# Shaping a nanobody against a Bacteroidales DUF4248 protein

The starting design is a 126-residue nanobody that sits against the helices of a DUF4248 domain-containing protein from Bacteroidales.

Target: MNKTKTALLYFPDSTPKVAVRHLMRWIARCAPLLHALEATGYHPCQKSFTCRQLQLVYLHLGEP

Starting nanobody: DVQLVESGGGLVQAGGSLRLSCAASGFTFSRYPMYWGRQAPGKGREWVSGISSSGRFTAYASSVKGRFTISRDNAKNTLYLQMNNLKPEDTALYYCVKAEPRTKGRGPPGEIIFYWGQGTQVTVSS

A model of the two together, with the target as the first chain:
């Protein structure tokens, strides 16, 4: 799934760019999520999440 | 008033199994993701497993994947960890952990607060 689309699910009142910035900050502050994403090969510059990466986001940050 | 009480630890031989339980109270259990963490002697705390509020999504540390299974029963406010094929390296104090995002509505995320229980000791002998 597109990272911007994912971010807008969590921050629907933000612009796309701001929503992504909020999501990336939230990921960076959630140590168990960040570590789990890194183990899958996650890179902050990615434009989309793999299916597994998206499941980790939903697990740790709540299902949108 | 968050309370997390772990049980089910003990001494077990390598290759054995244990099931840990965590009784949760003081919050709406079904609304929060839950975790198991552990601390081996002389080492820092590490994340073992996590489970989403609904139980739909799970995650495991690579060292326990395939051997440990996290589950939850939201009707009983209880978190579980089934540990199979235990190894001496699994010897640790195991903690039940609740994550609480510090947000006020849908605004920018704040810091996530983690509540740790007192732990239950698991000792695996060779």
């Amino acid at each position: 799934m597109n990272k911007t689309k994912t971010a807008l699910l969590y921050f629907p009142d933000s612009t796309p760019k701001v929503a992504v910035r909020h999501l990336m900050r939230w990921i960076a502050r959630c140590a168990p999520l960040l570590h789990a994403l890194e183990a899958t090969g996650y890179h902050p510059c990615q434009k989309s999440f793999t299916c597994r990466q998206l499941q980790l986001v939903y697990l740790h940050l709540g299902e949108p | 008033d968050v309370q997390l009480v772990e049980s089910g630890g003990g001494l077990v031989q390598a290759g054995g199994s244990l099931r840990l339980s965590c009784a949760a109270s003081g919050f709406t259990f079904s609304r929060y993701p839950m975790y198991w963490g552990r601390q081996a002697p002389g080492k820092g705390r590490e994340w073992v497993s996590g489970i989403s509020s609904s139980g739909r999504f799970t995650a495991y540390a690579s060292s326990v994947k395939g051997r440990f299974t996290i589950s939850r029963d939201n009707a009983k406010n209880t978190l579980y960890l089934q540990m199979n094929n235990l190894k001496p390296e699994d010897t640790a104090l195991y903690y039940c952990v609740k994550a609480e995002p510090r947000t006020k509505g849908r605004g920018p995320p704040g810091e996530i607060i983690f509540y740790w229980g007192q732990g239950t000791q698991v000792t695996v002998s060779s």

CDR1 meets target Pro32 and His60, CDR2 lies along the helix carrying target Leu59, and CDR3 reaches across target Trp26. Numbering is sequential along each chain rather than by an antibody scheme, and residues belong to the nanobody unless marked as the target's. All structures and binding effects are computed, so experiments might show something different.

Each step makes substitutions in the template, the best design so far.

## The base of CDR2 and the CDR3 loop

Gly50 grazes target Leu59, and Phe114 rests on target Pro32. What do Gly50→Glu and Phe114→Tyr do?

Result: A predicted loss, with no reliable pose. Placing a charge beside a leucine may be costly, though the tyrosine could also contribute.

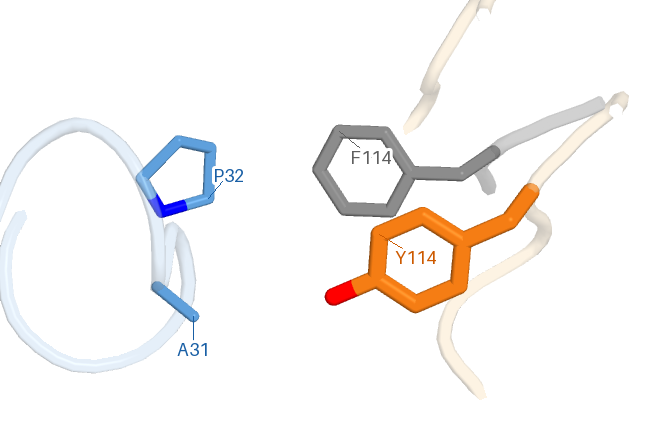
Phe114→Tyr overlaid on the template pose near target Ala31 and Pro32, with the old side chain gray, the new orange and the target blue. Dashes in these pictures mark polar contacts in a single prediction; the description keeps to bonds found in a majority of the models.

Pro109 contacts target Phe11, His22 and Trp26, while Ile112 meets target Trp26 and Cys30. What about Pro109→Tyr and Ile112→Tyr, together with Gly50→Met?

Result: The trio is expected to hurt. The nanobody's placement becomes uncertain, perhaps because three larger side chains crowd the interface.

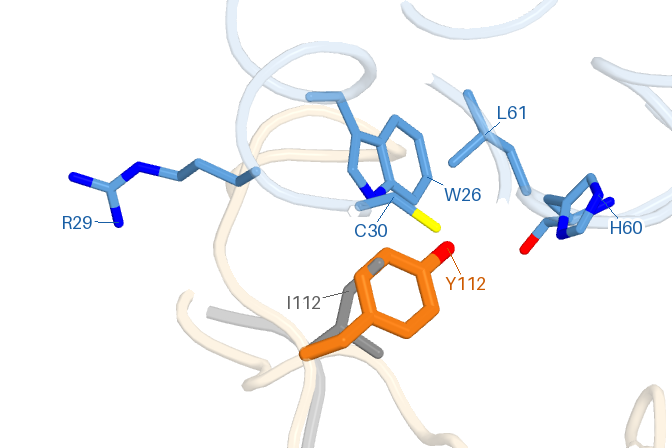
Ile112→Tyr overlaid on the template pose near target Trp26, Arg29 and Cys30.

Arg106 forms a salt bridge with target Asp13. How does Arg106→Leu fare alongside Pro109→Ile?

Result: The pair is predicted to be tolerated, but the template stays. Leu106 finds no steady partner, and Ile109 keeps only target Phe11, suggesting that the salt bridge is dispensable.

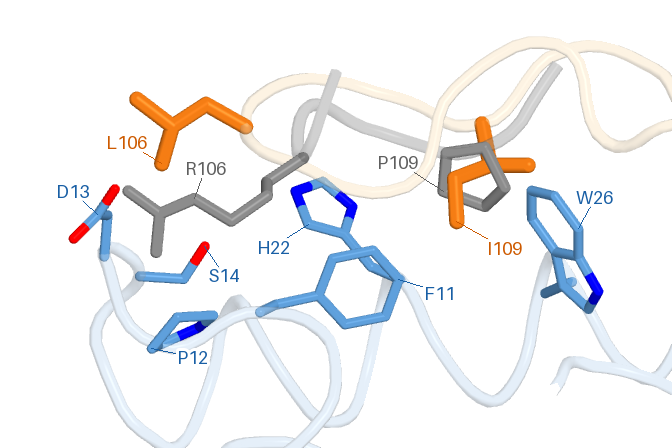
Pro109→Ile and Arg106→Leu with target Phe11, Asp13, His22 and Trp26.

## Around target Leu59

Pro33 brushes target Leu59 and His60, and Ser52 leans on that same leucine. What follows from Pro33→Thr, Gly50→Lys and Ser52→Tyr?

Result: The modelled interaction gets weaker, and no clear pose emerges. Lysine and tyrosine may need more room than this helix leaves.

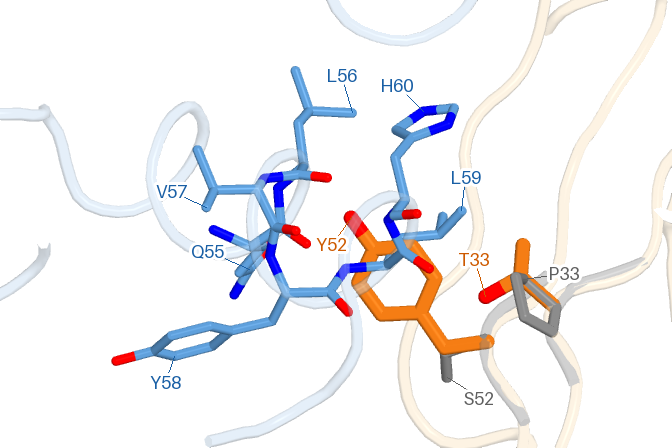
Ser52→Tyr and Pro33→Thr overlaid on the template pose near target Tyr58, Leu59 and His60.

Phe57 lies against target Gln55, Tyr58, Leu59 and Glu63, whereas Ala99 has no stable contact. What happens with Phe57→Tyr and Ala99→Ser?

Result: A predicted gain, and both enter the template. Tyr57 keeps the same neighbours, and Ser99 still has no steady partner. A hydroxyl may suit the ring's partly polar surroundings, but the contacts do not explain the gain.

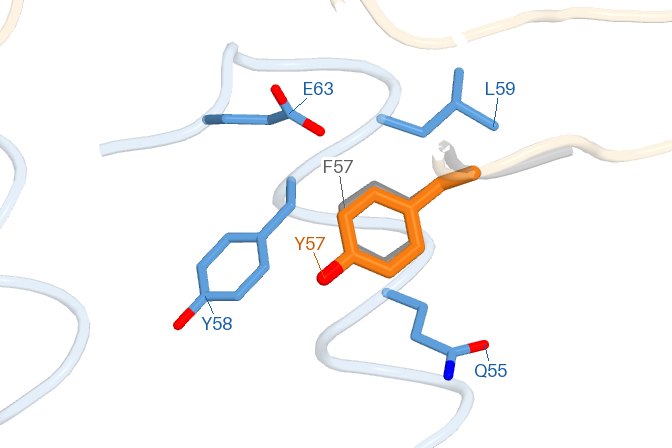
Phe57→Tyr among target Gln55, Tyr58, Leu59 and Glu63.

Ser54 hydrogen-bonds to target Glu63, while Pro33 still only skims the helix. How do Pro33→Thr and Ser54→Asn fare?

Result: This design is predicted to bind better and becomes the template. Thr33 sits against target Leu59 and hydrogen-bonds to its backbone. Threonine can donate hydrogen bonds where proline cannot, which plausibly outweighs Asn54 loosening from target Glu63 and Ile112 leaving target Trp26.

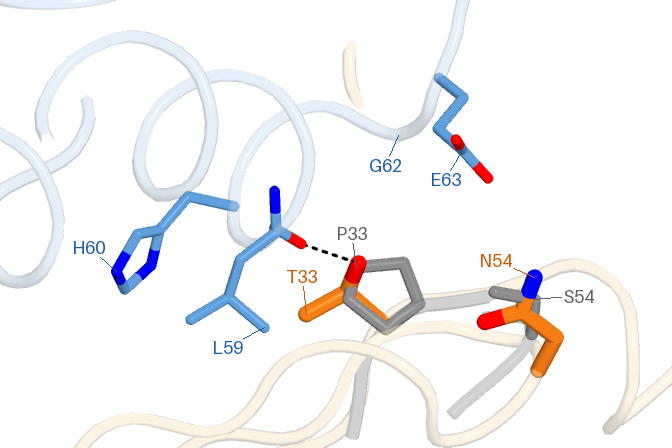
Pro33→Thr and Ser54→Asn beside target Leu59, His60 and Glu63.

## The aromatic contacts and their neighbours

Ile51 and Asn54 lightly touch target Leu59 and Glu63, respectively, and Phe114 covers target Pro32. What do Ile51→Gln, Asn54→Tyr and Phe114→Trp bring?

Result: They are expected to hurt. Trp114 reaches target Cys30 as well as Pro32, Gln51 stays marginal, and Tyr54 makes no lasting contact. The larger ring's extra reach apparently does not cover the combination's costs.

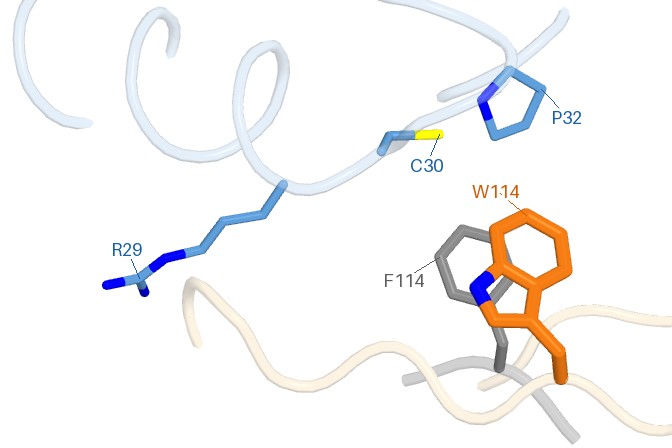
Phe114→Trp near target Arg29, Cys30 and Pro32.

Thr33 holds the backbone of target Leu59. Tyr35 touches target Pro32 and hydrogen-bonds to target His60, while Ala59 grazes target Leu56 and Leu59. What about Thr33→Arg, Tyr35→Asn and Ala59→Ser?

Result: A large predicted loss, without a dependable pose. Disturbing both CDR1 contact residues at once is a likely cause.

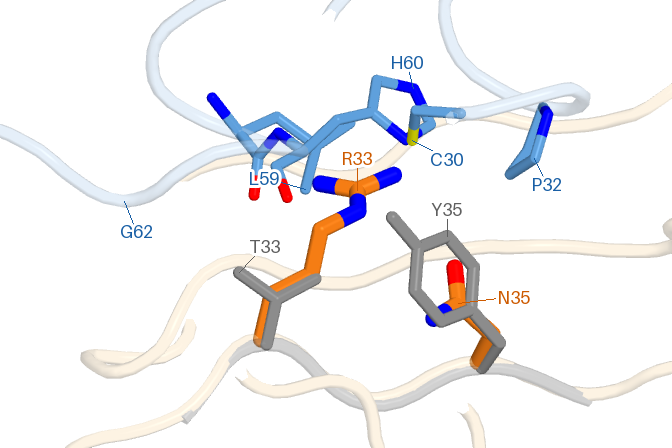
Thr33→Arg and Tyr35→Asn overlaid on the template pose near target Pro32, Leu59 and His60.

Ser99 has no steady partner, and Arg102 just reaches target Trp26. What if Ser99→Asp and Arg102→Lys accompany Phe114→Trp?

Result: The modelled interaction gets much weaker, and its geometry is uncertain. Trp114 allowed a defined pose earlier, so suspicion falls on its companions, perhaps the new charge at position 99.

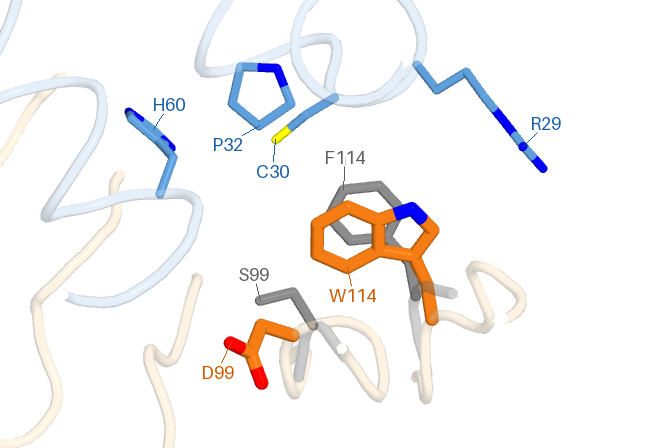
Phe114→Trp and Ser99→Asp with target Arg29, Cys30, Pro32 and His60.

Tyr35 bonds to target His60, while Ser52 and Tyr57 both contact target Leu59. How do Tyr35→His, Ser52→Met and Tyr57→Leu fare?

Result: They are predicted to be severely damaging. No trustworthy pose remains, possibly because two broad tyrosine surfaces disappear together.

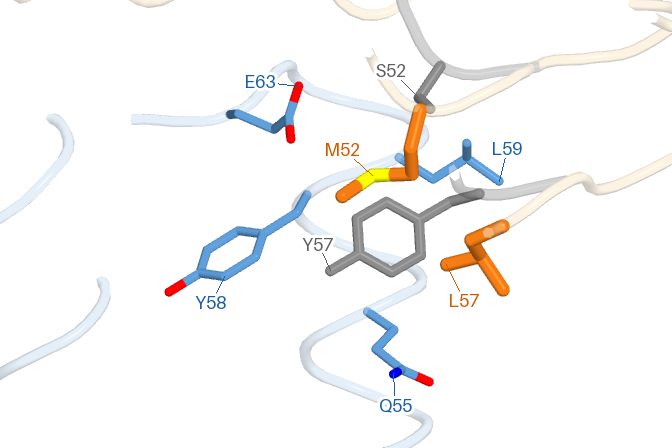
Tyr57→Leu and Ser52→Met with target Gln55, Tyr58, Leu59 and Glu63.

Tyr35 and Phe114 share target Pro32, and Pro101 has no stable contact in this template. What comes of Tyr35→Asn, Pro101→Gln and Phe114→Thr?

Result: The variant is predicted to bind far worse and cannot be placed reliably. Small polar side chains probably cover the target's proline less well than aromatic rings do.

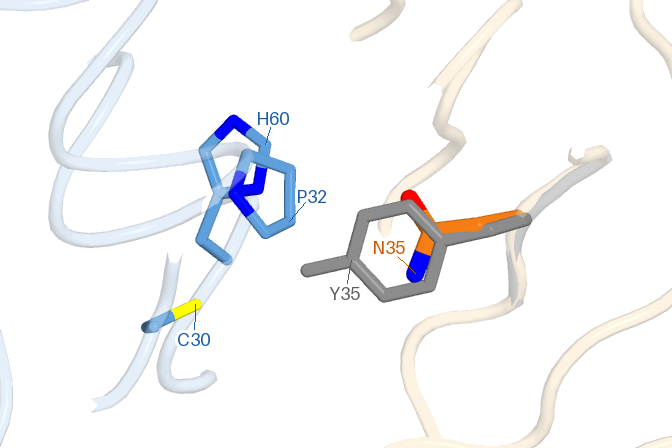
Tyr35→Asn overlaid on the template pose near target Cys30, Pro32 and His60.

## Beside target Leu59 and Arg29

Gly50 and Gly110 make glancing contact with target Leu59 and Arg29, respectively. What do Gly50→Leu and Gly110→Asp do?

Result: A large predicted loss, with the pose unresolved. Acidic, basic and hydrophobic replacements for Gly50 have all appeared in losing designs. That suggests a shortage of space, although none was tested alone.

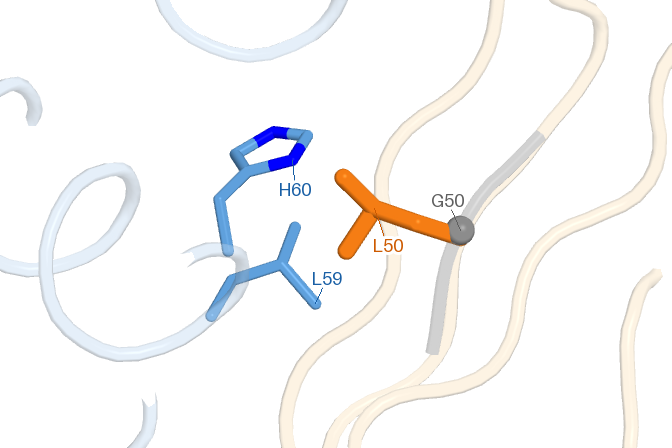
Gly50→Leu overlaid on the template pose beside target Leu59 and His60.

Glu111 brushes target Arg29, Tyr35 engages target Pro32 and His60, and Ser52 meets target Leu59. What about Tyr35→Pro, Ser52→Leu and Glu111→Asp?

Result: Predicted binding is about level, so the template stays. The pose shifts: Leu52 contacts target Tyr58, Leu59 and Glu63, and Thr33 moves its hydrogen bonding to target Glu63. Pro35 and Asp111 touch only lightly, Tyr57 leaves target Leu59, and Ile112 leaves target Cys30. The new contacts seem to offset those lost, even Tyr35's.

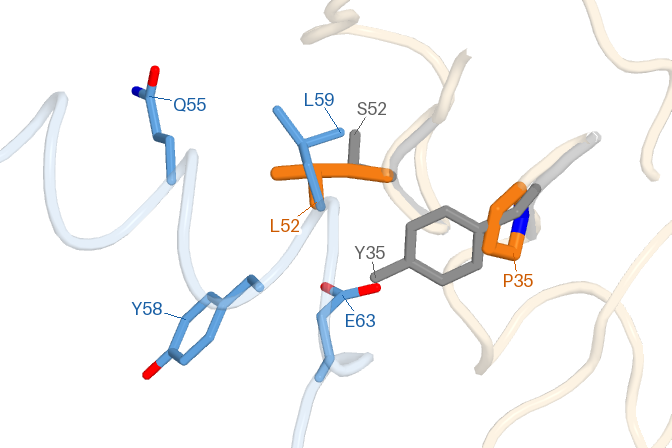
Ser52→Leu and Tyr35→Pro near target Tyr58, Leu59 and Glu63, with the template overlaid on the new pose.

Thr33 nestles against target Leu59, while Tyr57 spans target Gln55, Tyr58, Leu59 and Glu63. What happens with Thr33→Ser and Tyr57→Ile?

Result: This step is expected to hurt. Ser33 keeps the hydrogen bond but loses the packing, and Ile57 gives up target Tyr58 and Glu63. Tyr35 gains target Leu59, and Glu111 forms a salt bridge with target Arg29, but these apparently cannot repay the trimmed side chains.

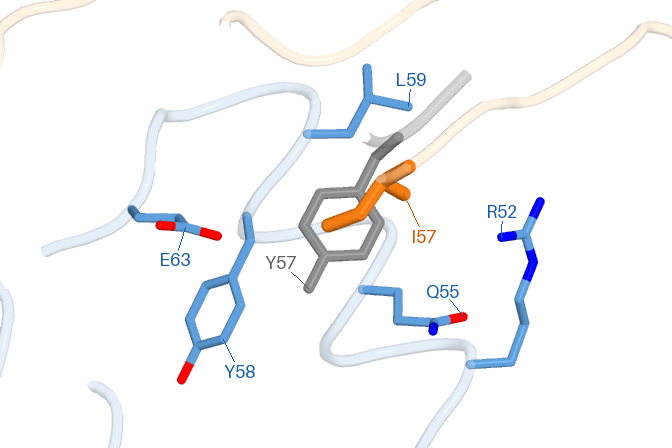
Tyr57→Ile with target Gln55, Tyr58, Leu59 and Glu63.

## CDR3 and target Trp26

Thr103 skims target Trp26, as Glu111 does target Arg29. What do Thr103→Ala and Glu111→Pro change?

Result: The modelled interaction holds steady, and neither is carried forward. Ala103 still grazes the tryptophan and Pro111 has no lasting partner, so little seems to be at stake in this pose.

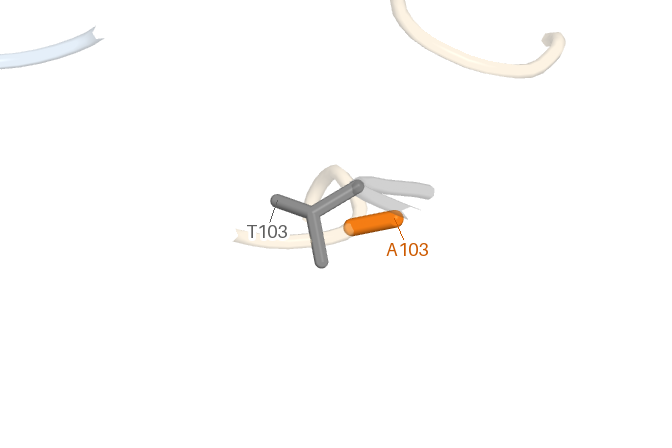
Thr103→Ala with the template overlaid on the new pose and no target residue close enough to draw.

Ser52 rests on target Leu59, while Pro101 and Thr103 make little or no contact. How do Ser52→Phe, Pro101→Val and Thr103→Asn fare?

Result: They are expected to hurt badly, and no convincing pose appears. A rigid ring at position 52 may be harder to accommodate than leucine was, or losing the proline may unsettle CDR3.

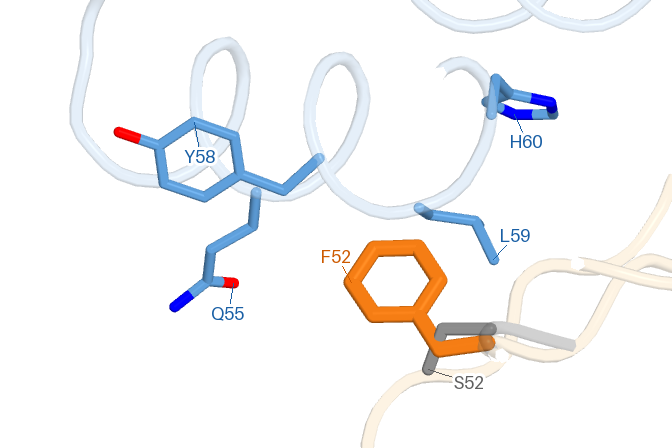
Ser52→Phe overlaid on the template pose near target Tyr58, Leu59 and His60.

Ile51 grazes target Leu59, Thr103 grazes target Trp26, and Gly107 has no regular partner. What follows from Ile51→Val, Thr103→Ala and Gly107→Glu?

Result: A large predicted gain, and all three join the template. Ala103 tucks against target Tyr10, Trp26 and Leu61, pairing backbones with that leucine. Glu107 meets target His22, while Val51 remains peripheral. Arg102 now hydrogen-bonds to the backbone of target Glu63, and Arg106 lies against target Trp26, bonding to it through its own backbone.

CDR3 appears to settle into a closer fit. Thr103→Ala brought no gain when paired with Glu111→Pro, so any benefit from it probably depends on its companions.

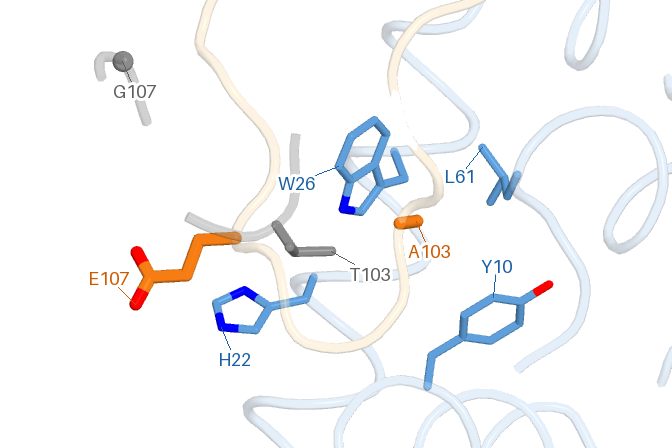
Thr103→Ala and Gly107→Glu near target Tyr10, His22, Trp26 and Leu61, with the previous template overlaid on the new pose.

Lys104 now lies against target Tyr10 and Pro64, and Arg106 against target Trp26. What do Lys104→Gly and Arg106→Gly do?

Result: The design is predicted to bind much worse. Gly106 keeps the backbone hydrogen bond, but both side chains' packing is gone. Gly105 loses its backbone bond to target Tyr10, and Pro108 trades target His22 for Arg29. A new salt bridge from Glu107 to target Arg29 does not compensate. The glycines probably both remove contact surface and loosen the loop.

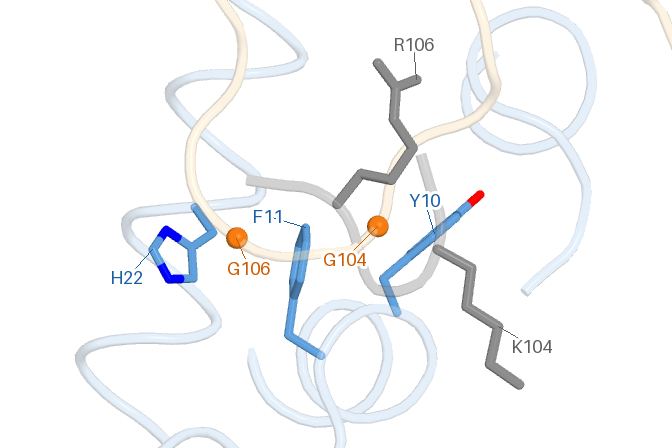
Arg106→Gly and Lys104→Gly near target Tyr10, Phe11 and His22, with the template overlaid on the new pose.

## The whole interface

The best design carries Pro33→Thr, Ile51→Val, Ser54→Asn, Phe57→Tyr, Ala99→Ser, Thr103→Ala and Gly107→Glu. It is predicted to bind far better than the starting nanobody, and its interface is modelled with confidence.

Final nanobody: DVQLVESGGGLVQAGGSLRLSCAASGFTFSRYTMYWGRQAPGKGREWVSGVSSNGRYTAYASSVKGRFTISRDNAKNTLYLQMNNLKPEDTALYYCVKSEPRAKGREPPGEIIFYWGQGTQVTVSS

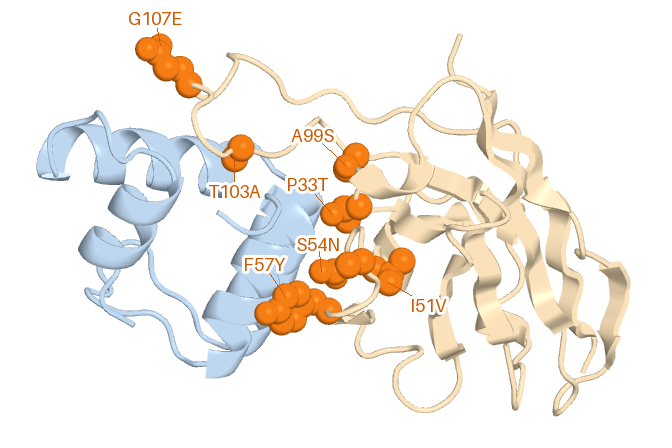
The final complex, with the target pale blue, the nanobody pale orange and the substituted side chains as orange spheres.

Around target Leu59, the predictions favor threonine at position 33 for packing plus a hydrogen bond, and tyrosine at 57 for broad contact. Polar Asn54 and positive Arg56 complement target Glu63 in the final model. Target Pro32 is covered by aromatic rings from Tyr35, framework Trp47 and Phe114.

In CDR3, they favor a close fit over target Tyr10, His22 and Trp26: small Ala103, long side chains at 104, 106 and 107, and nonpolar Pro108, Pro109 and Ile112, supported by backbone hydrogen bonds.

Since substitutions came in groups, the cautions are inferences. The predictions argue against enlarging Gly50, putting an aromatic ring at 52, removing the ring at 57, replacing Phe114, or cutting positions 104 and 106 back to glycine. On this target, they favor keeping close packing over trading it for a new salt bridge.